# Sequential Edits to a Minibinder for Ubiquitin-Related Modifier 1

Target, ubiquitin-related modifier 1 from *Nosema bombycis* (possibly one domain of it): MLVKFSGASNEELNRTPLVLPNSFKKIKDLFEFLSKEHPETRESFLEVDGRVKDGTLVIVDDQDWELLGSEEYELKGEDIILISSLHGG

Starting binder, a 90-residue minibinder: SSERERARREAIEFARRKFRRAQRALKNLSTKESVELVERLIRIFERVERQLEDPDAKRVHREVISILKKQLRALRKQLAAEEAAAGGAA

Backbone model:
Amino acid sequence: MLVKFSGASNEELNRTPLVLPNSFKKIKDLFEFLSKEHPETRESFLEVDGRVKDGTLVIVDDQDWELLGSEEYELKGEDIILISSLHGG
Amino acid sequence: SSERERARREAIEFARRKFRRAQRALKNLSTKESVELVERLIRIFERVERQLEDPDAKRVHREVISILKKQLRALRKQLAAEEAAAGGAA
């Protein structure tokens, strides 16, 4: 699976998709892993416990994750895009 | 019914919240990233609008789509200008 980031203050994160195994059951398990193993995601996208920061857009292929059930959505190998709105001030 | 009223409220709040977040994100995205985001959001909102039954919720989605389409035209023009400037004359 690919995980892409946009709008981060850290431009390295914005430029390079992460390539991860399709071993996460729920999208929240993926985000908990990302927050723990890629702590650079914590500035713009994820809380320490993997919760998505308020204002972040989460796109699963071409759907907004809220339409799929948010944190409890069961992944099926989709590509994930996180877009920050925290720095739009 | 109260279920229909709840669905209408949730659909309108979804459109307004995602539109607001998108407008904030555009302030910090590159022009190319902005085009990509707006294109995806238009597709998302069009899909949701087609599935909605409530006429007020459909109207709010159509209004958001209209604004995003105007933004997309401006962003594509800006992107073309940036690419022309970056490419220079050969």
């Amino acid at each position: 699976m690919l995980v892409k980031f946009s709008g981060a203050s850290n431009e390295e994160l914005n430029r390079t998709p992460l390539v991860l195994p399709n071993s996460f059951k729920k999208i929240k398990d993926l985000f908990e892993f990302l927050s723990k193993e890629h702590p650079e995601t914590r500035e713009s996208f994820l809380e320490v416990d993997g919760r998505v920061k308020d204002g972040t857009l989460v796109i699963v292929d071409d759907q907004d994750w809220e339409l799929l059930g948010s944190e409890e959505y069961e992944l099926k190998g989709e590509d994930i895009i996180l877009i920050s709105s925290l720095h739009g001030g | 019914s109260s279920e229909r009223e709840r669905a209408r409220r949730e659909a309108i709040e979804f459109a307004r919240r995602k539109f607001r977040r998108a407008q904030r994100a555009l302030k910090n995205l590159s022009t190319k990233e902005s085009v990509e985001l707006v294109e995806r959001l238009i597709r998302i909102f069009e899909r949701v609008e087609r599935q909605l039954e409530d006429p007020d919720a459909k109207r709010v989605h159509r209004e958001v789509i209209s604004i995003l389409k105007k933004q997309l035209r401006a962003l594509r023009k800006q992107l073309a200008a940036e690419e022309a400037a970056a490419g220079g004359a050969a």

The binder uses its first two helices and the loop between them. On the target they face a greasy strand surface (L57, I59, I81, I83, with S6 at its edge), an acidic stretch (D62, D64, E66) and the C-terminal tail (S85, H87, G88). In the starting model, binder L29 and L37 rest on the greasy strands, R17, K18, R21, R40 and R43 pair with acidic residues, and N28 reaches the tail. Binder helix 3 lies away from the target.

All structures and binding effects here are computed, not measured. Each round applies two edits to the incumbent, the best design so far, and compares the result with it.

## 1. R21D and K77A

The edits are R21D in binder helix 1 and K77A in helix 3. The pair ranks better than the incumbent, and both are carried forward. R21 forms salt bridges with target D54 and E66 while lying against G55 and L57. D21 keeps only the G55 and L57 contacts. Residue 77 has no steady target contact in either form. Losing two salt bridges would not suggest a gain, so the contacts leave this result unexplained.

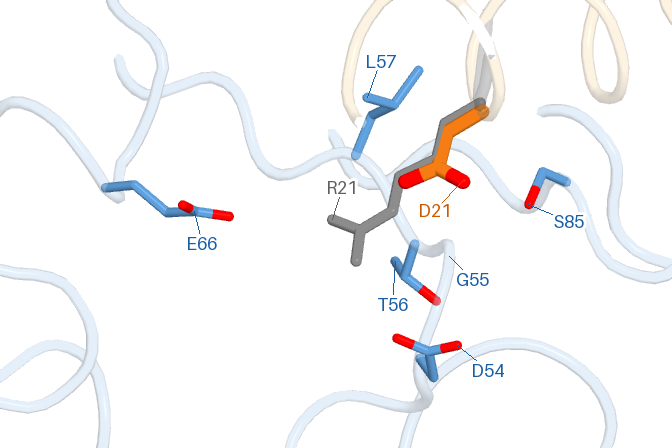
Close-up of R21D with target residues D54, G55, L57 and E66; old side chain gray, new one orange, target residues blue. The close-ups each come from a single predicted structure, whose polar contacts are dashed; the text goes by what most predictions agree on, which may be fewer bonds.

## 2. N28S and E33L

This round edits the end of binder helix 1 with N28S and the start of helix 2 with E33L. It ranks far worse, and the incumbent stays. N28 lies against target H87, and E33 only brushes S6. The variant's placement on the target is too uncertain for its new contacts to be read. Serine is smaller than asparagine and may cover H87 less well, but E33L could equally be at fault.

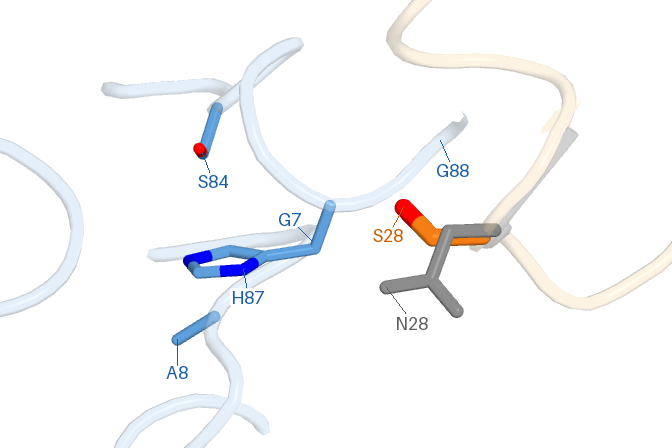
Close-up of N28S, the variant laid onto the earlier design's pose, with target residues G7, S84, H87 and G88.

## 3. D21N and S30T

Position 21 changes again, by D21N, together with S30T in the loop between helices 1 and 2. The design comes out ahead in the prediction, and both edits are carried forward. N21 sits against target G55 and L57 just as D21 does, and residue 30 has no steady contact before or after. Removing a negative charge near acidic D54 and E66 may help. Charge cannot be the whole story, though, since R21D also came with a gain.

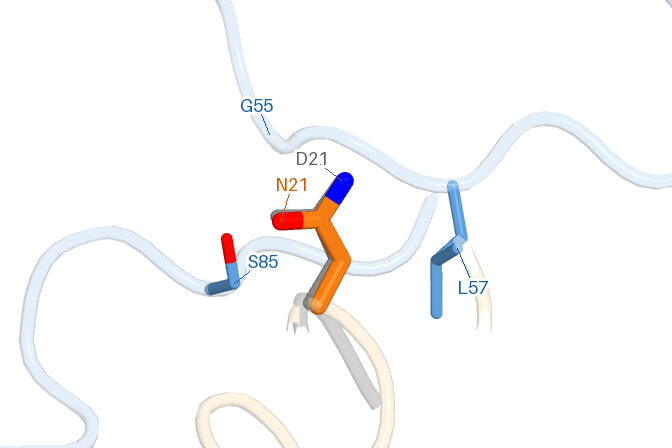
Close-up of D21N with target residues G55, L57 and S85.

## 4. N21Q and L37G

N21Q lengthens a polar side chain in helix 1, and L37G strips the side chain from a helix 2 position. Together they rank far worse, so neither is kept. Q21 holds the same G55 and L57 contacts as N21. L37, which rests on target L57 and I83, becomes a glycine with no steady contact. R40 and R47 also lose hydrogen bonds to the backbone of D61 and D62. The likeliest reason is the missing greasy side chain at 37, although the edits are not tested apart.

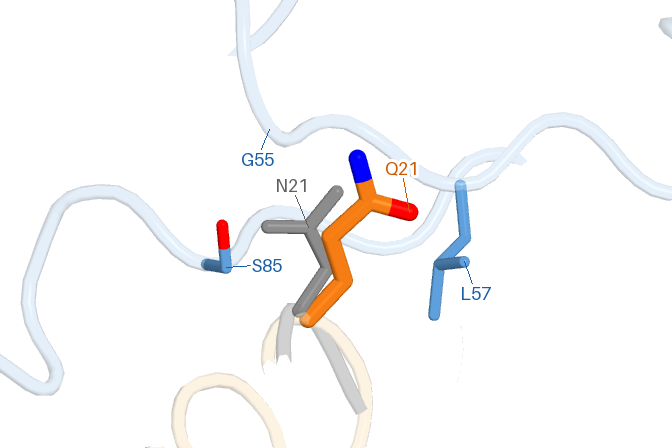
Close-up of N21Q with target residues G55, L57 and S85.

## 5. K27D and E33D

K27D reverses a charge near the end of helix 1, and E33D shortens an acidic side chain in helix 2. The result is level with the incumbent, which stays in place. K27 lies against target G88, whereas D27 moves to H87. Nearby, N28 gives up its packing on H87 and gains a hydrogen bond to the backbone of L86. Residue 33 makes only light contact either way, with S6 and N14 before and with K4 and S6 after. One set of tail contacts seems to replace another.

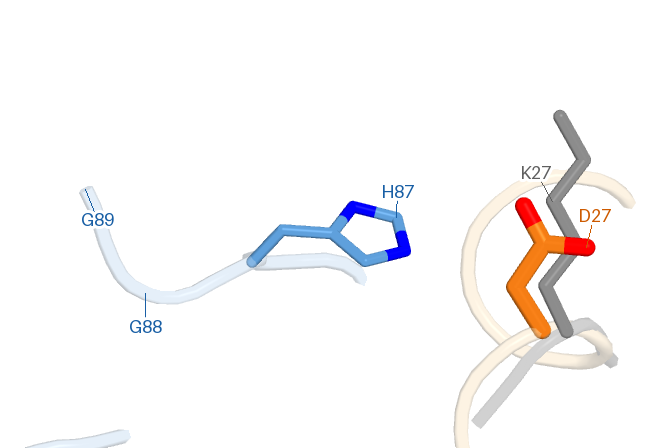
Close-up of K27D with target residues H87, G88 and G89.

## 6. L37Y and R47P

Both edits fall in helix 2: L37Y and R47P. The pair ranks far worse and is dropped. In the incumbent, L37 covers target L57 and I83, while R47 hydrogen-bonds to the backbone of D62 and also bonds to and packs against Q63. In the variant the binder sits differently, and neither residue has a steady target contact. Proline tends to disrupt a helix and tyrosine is bulkier than leucine, so either edit could plausibly cause the shift.

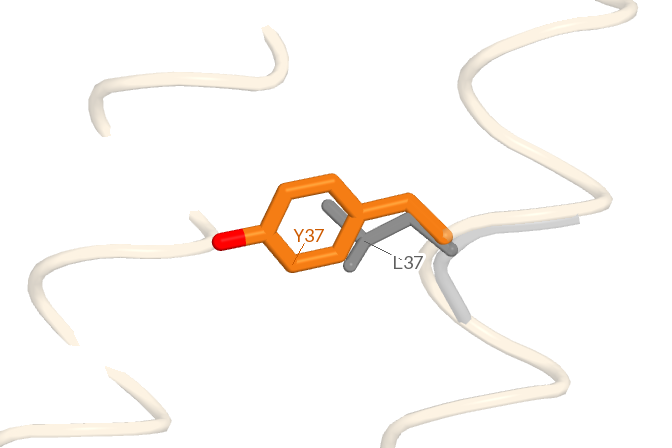
Close-up of L37Y, the old binder laid onto the new pose, with no target residue close enough to be drawn.

## 7. R40I and R73P

R40I places a greasy side chain in helix 2, and R73P changes helix 3. The design ranks better, and both edits are carried forward. R40 lies against target I59 and I81, hydrogen-bonds to the backbone of D61 and pairs with D62. I40 keeps only the I59 contact. Meanwhile E33 settles on S6 and R43 on D62. Residue 73 has no steady target contact in either form. A greasy partner for I59 may be worth more than the polar links it replaces, but R73P's share is unknown.

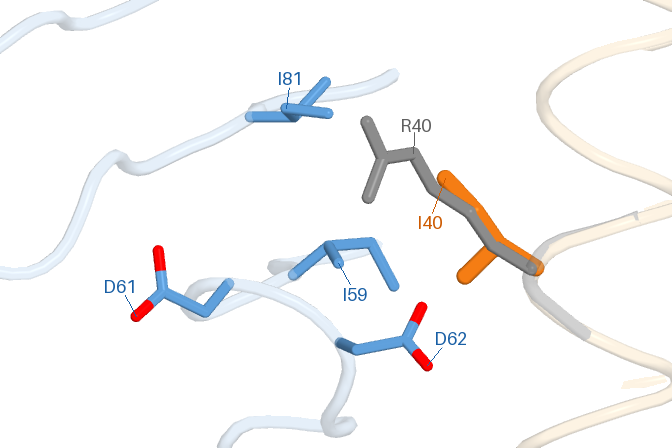
Close-up of R40I with target residues I59, D61, D62 and I81.

## 8. K27Y and E33F

Two aromatic side chains arrive, K27Y in helix 1 and E33F in helix 2. This version ranks worse, and the incumbent stays. Y27 covers target G88 and G89, where K27 covers G88 alone. F33 adds I81 and I83 to the S6 contact made by E33. The only listed loss is the packing of R43 on D62. More contact has not brought a better rank, and the contacts do not show why.

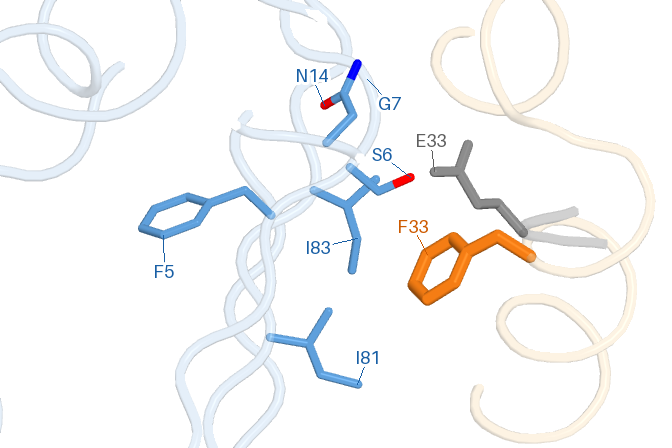
Close-up of E33F with target residues S6, N14, I81 and I83.

## 9. K18R and I44S

K18R swaps one basic residue for another in helix 1, and I44S puts a small polar one in helix 2. The pair comes out far behind in the prediction and is not kept. R18 retains the salt bridges to target D64 and E66, losing only some packing on E66. I44 rests on D62, Q63 and D64, but S44 merely skims that stretch and neighboring L67. R43 also loses its packing on D62. Serine's small size may leave this patch poorly covered.

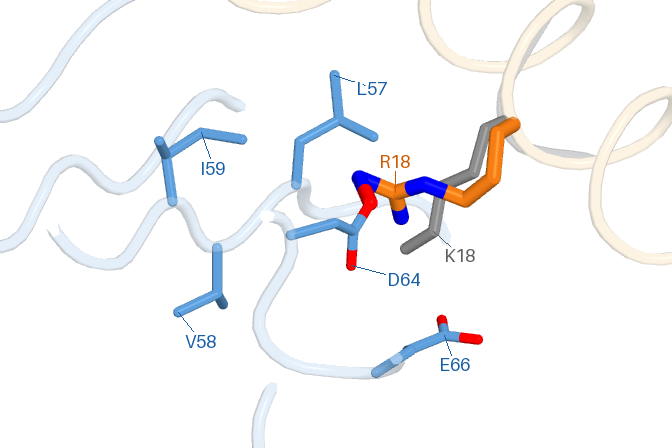
Close-up of K18R with target residues L57, I59, D64 and E66.

## 10. N21Y and V64L

N21Y brings an aromatic ring to helix 1, and V64L alters helix 3. The outcome is about even, so the incumbent stays. Y21 lies against target G55 and L57, as N21 does, and K18 gains contact with L57. Residue 64 has no steady contact in either form. The ring seems to be tolerated here without adding much.

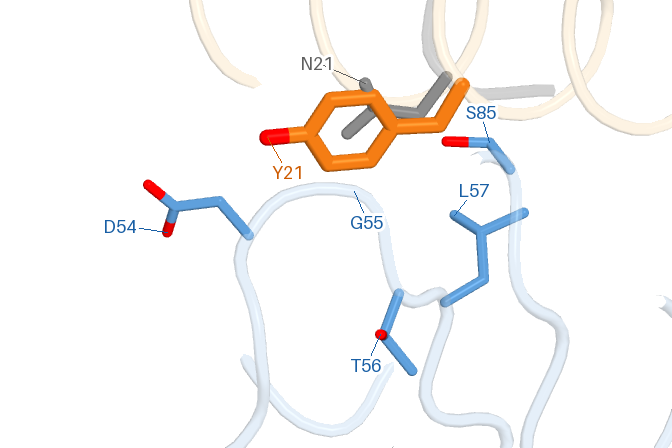
Close-up of N21Y with target residues D54, G55, L57 and S85.

## 11. R17H and K18H

Two neighboring basic residues in helix 1 become histidines: R17H and K18H. The design ranks worse, and the edits are discarded. R17 pairs with target E66, but H17 makes no steady contact. K18 pairs with both D64 and E66, while H18 keeps a hydrogen bond to D64 and some packing there. L37 also loses its contact with L57. Histidine is mostly uncharged near neutral pH, so it probably answers these acidic residues less well.

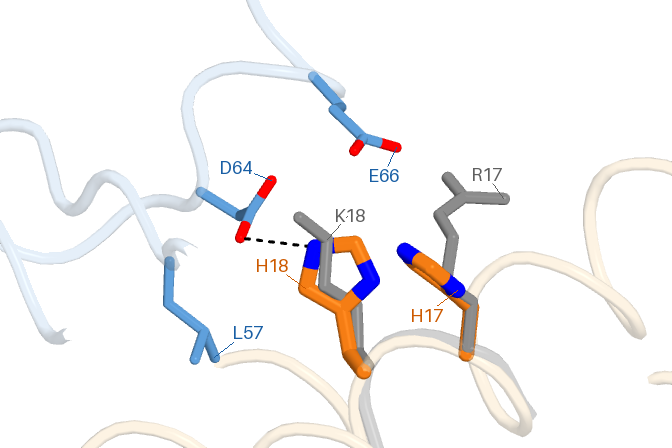
Close-up of R17H and K18H with target residues L57, D64 and E66.

## 12. R24H and I44A

R24H is in helix 1 and I44A in helix 2. Together they rank far worse, leaving the incumbent in place. R24 touches target S85 and G88, and H24 keeps only S85. I44 covers D62, Q63 and D64, whereas A44 grazes D62 alone. R47 gains packing on Q63, but K27 loses G88, and N28 loses both H87 and its hydrogen bond to the backbone of G7. Alanine is probably too small for position 44, though R24H may contribute.

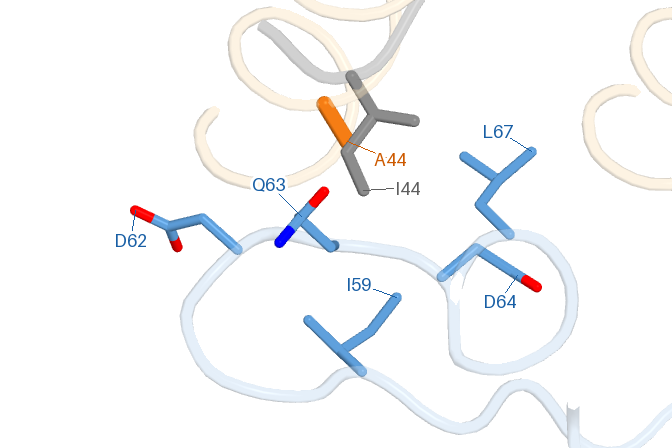
Close-up of I44A with target residues I59, D62, Q63, D64 and L67.

## 13. L37P and R43E

Helix 2 takes both edits, L37P and R43E. The pair ranks far worse and is rejected. L37 rests on target L57 and I83, and R43 packs against D62 and forms a salt bridge with it. The variant has no dependable placement from which to read contacts. Glutamate should repel D62, and proline suits a helix poorly, so both edits are suspects.

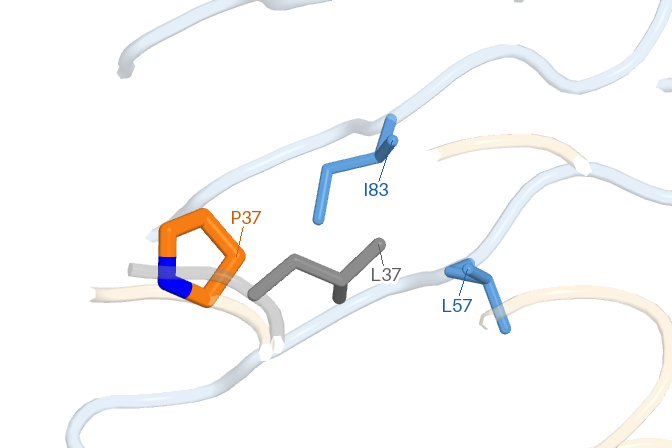
Close-up of L37P, the variant laid onto the earlier design's pose, with target residues L57 and I83.

## 14. L29P and E36D

L29P changes the loop after helix 1, and E36D shortens an acidic side chain in helix 2. The result is far behind the incumbent, which stays. L29 lies against target S6 and I83, while E36 has only slight contact with K4. Again, the variant's pose is too uncertain to interpret. Proline is smaller and stiffer than leucine, which may spoil the fit at 29.

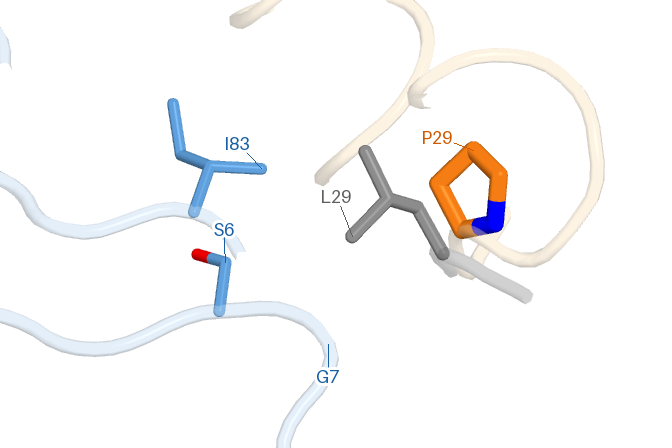
Close-up of L29P, the variant laid onto the earlier design's pose, with target residues S6, G7 and I83.

## 15. A25M and L37G

A25M enlarges a helix 1 side chain, and L37G again empties position 37. The design ranks far worse, and neither edit is kept. M25 adds target L57 and I83 to the S85 contact made by A25. G37 only grazes I83. K18 and L41 gain L57, but K18 loses packing on E66, N21 loses G55 and K27 loses G88. The added methionine evidently does not make up for the whole set of changes, of which the lost leucine is probably one important part.

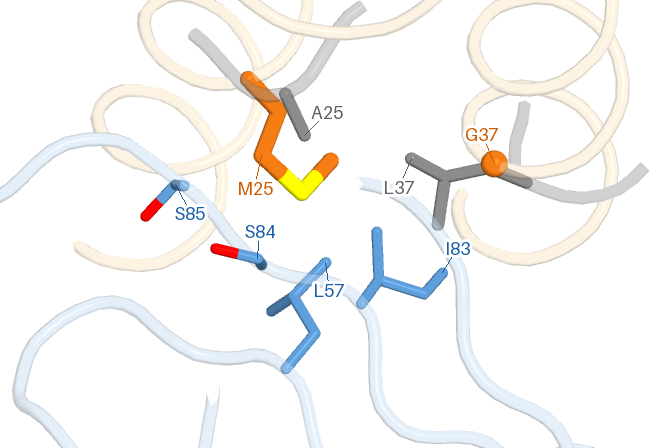
Close-up of A25M and L37G with target residues L57, I83, S84 and S85.

## 16. S2G and N21Y

S2G sits near the start of helix 1, and N21Y returns with this new partner. The prediction is again about level, and the incumbent stays. Y21 packs against target G55 and L57 and adds a hydrogen bond to the backbone of G55, while K18 gains L57. Residue 2 has no steady contact before or after. As in round 10, extra contact at 21 brings no clear benefit.

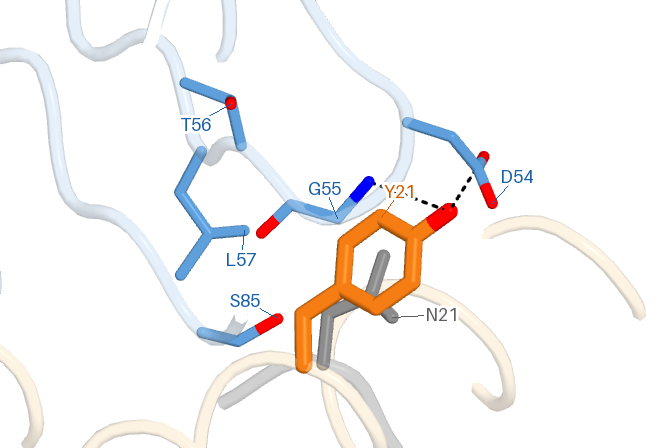
Close-up of N21Y with target residues D54, G55, L57 and S85.

## 17. N28L and E33Y

N28L makes the end of helix 1 greasy, and E33Y places an aromatic residue in helix 2. The pair ranks far worse and is dropped. N28 packs against target H87 and hydrogen-bonds to the backbone of G7. L28 covers H87 and G88 but loses that bond, as leucine's side chain cannot form one. Y33 has only faint contact with S6 and N14, K27 loses G88, and L37 loses L57. The missing polar link may matter, but E33Y is not ruled out.

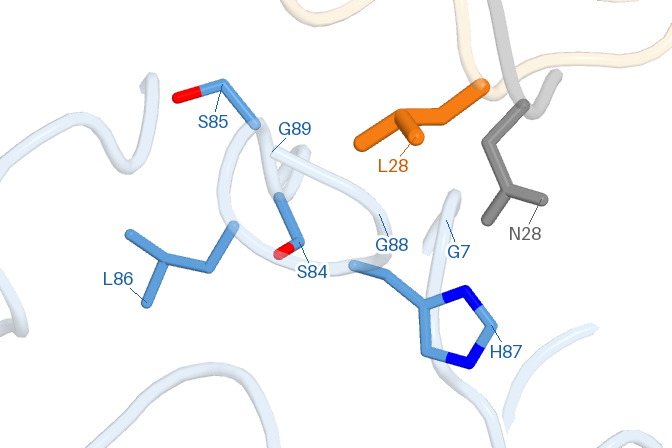
Close-up of N28L with target residues G7, S85, H87 and G88.

## 18. A25P and L29I

A25P puts a proline in helix 1, and L29I reshapes a greasy side chain in the loop. This design comes out far behind in the prediction, and the incumbent stands. A25 touches target S85, whereas P25 has only a hydrogen bond from its own backbone to H87. L29 rests on S6 and I83, but I29 has no steady contact. K18 trades E66 for L57, L26 gains S85, N21 loses G55, and N28 packs on G7 but no longer bonds to its backbone. Proline within a helix is a likely cause of disturbance, though L29I may share the blame.

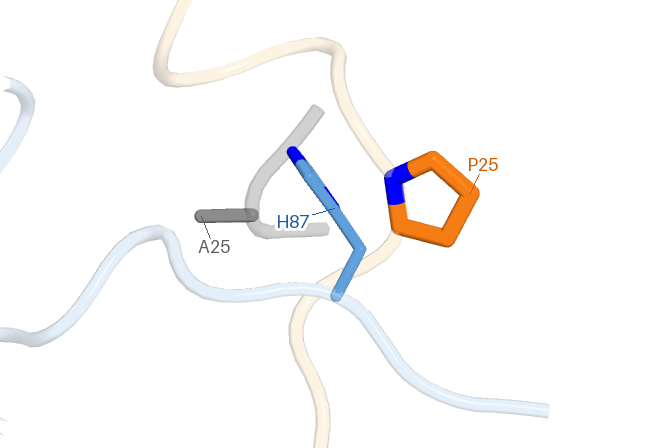
Close-up of A25P, the old binder laid onto the new pose, with target residue H87.

## The final design

The best design is the one from round 7, carrying R21N (reached through D21), S30T, R40I, R73P and K77A. It ranks far better than the starting binder, and its modelled interface is confident.

Final binder: SSERERARREAIEFARRKFRNAQRALKNLTTKESVELVEILIRIFERVERQLEDPDAKRVHREVISILKKQLPALRAQLAAEEAAAGGAA

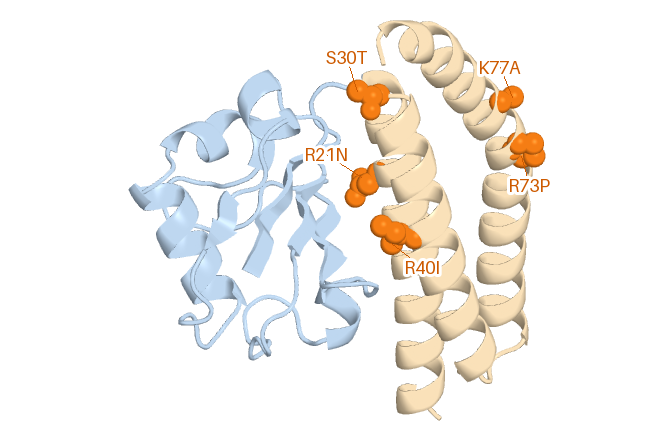
The whole final complex, target pale blue and binder pale orange, with the side chains that differ from the start shown as orange spheres.

## What this target wants from a binder

The predictions favor a greasy center. L37, over target L57 and I83, has the strongest case: glycine, tyrosine and proline there all accompany far worse ranks, across four different partner edits. L29, on S6 and I83, also looks best left as leucine, and I44 seems to need its bulk, since serine and alanine both coincide with large losses. I40 suits I59. F14 and V48 touch L67 but are never edited, so their importance rests on contacts alone.

Around that center, the acidic stretch favors basic side chains. R17 and K18 face D64 and E66, and R43 and R47 face D62. Histidine at 17 and 18 ranks worse, while the case against glutamate at 43 is clouded by L37P.

Near the tail, N28 appears to need a polar side chain of the right size, and E33 does not seem to welcome greasy or aromatic replacements. These two lessons are entangled, because both N28 edits came with an E33 edit. Position 27 tolerates aspartate, and position 21 accepts asparagine or tyrosine.

The main things to avoid are prolines in the contacting helices, lost bulk at 37 and 44, and the assumption that more contact means a better design. R73P, in helix 3 away from the target, shows that proline is not excluded everywhere.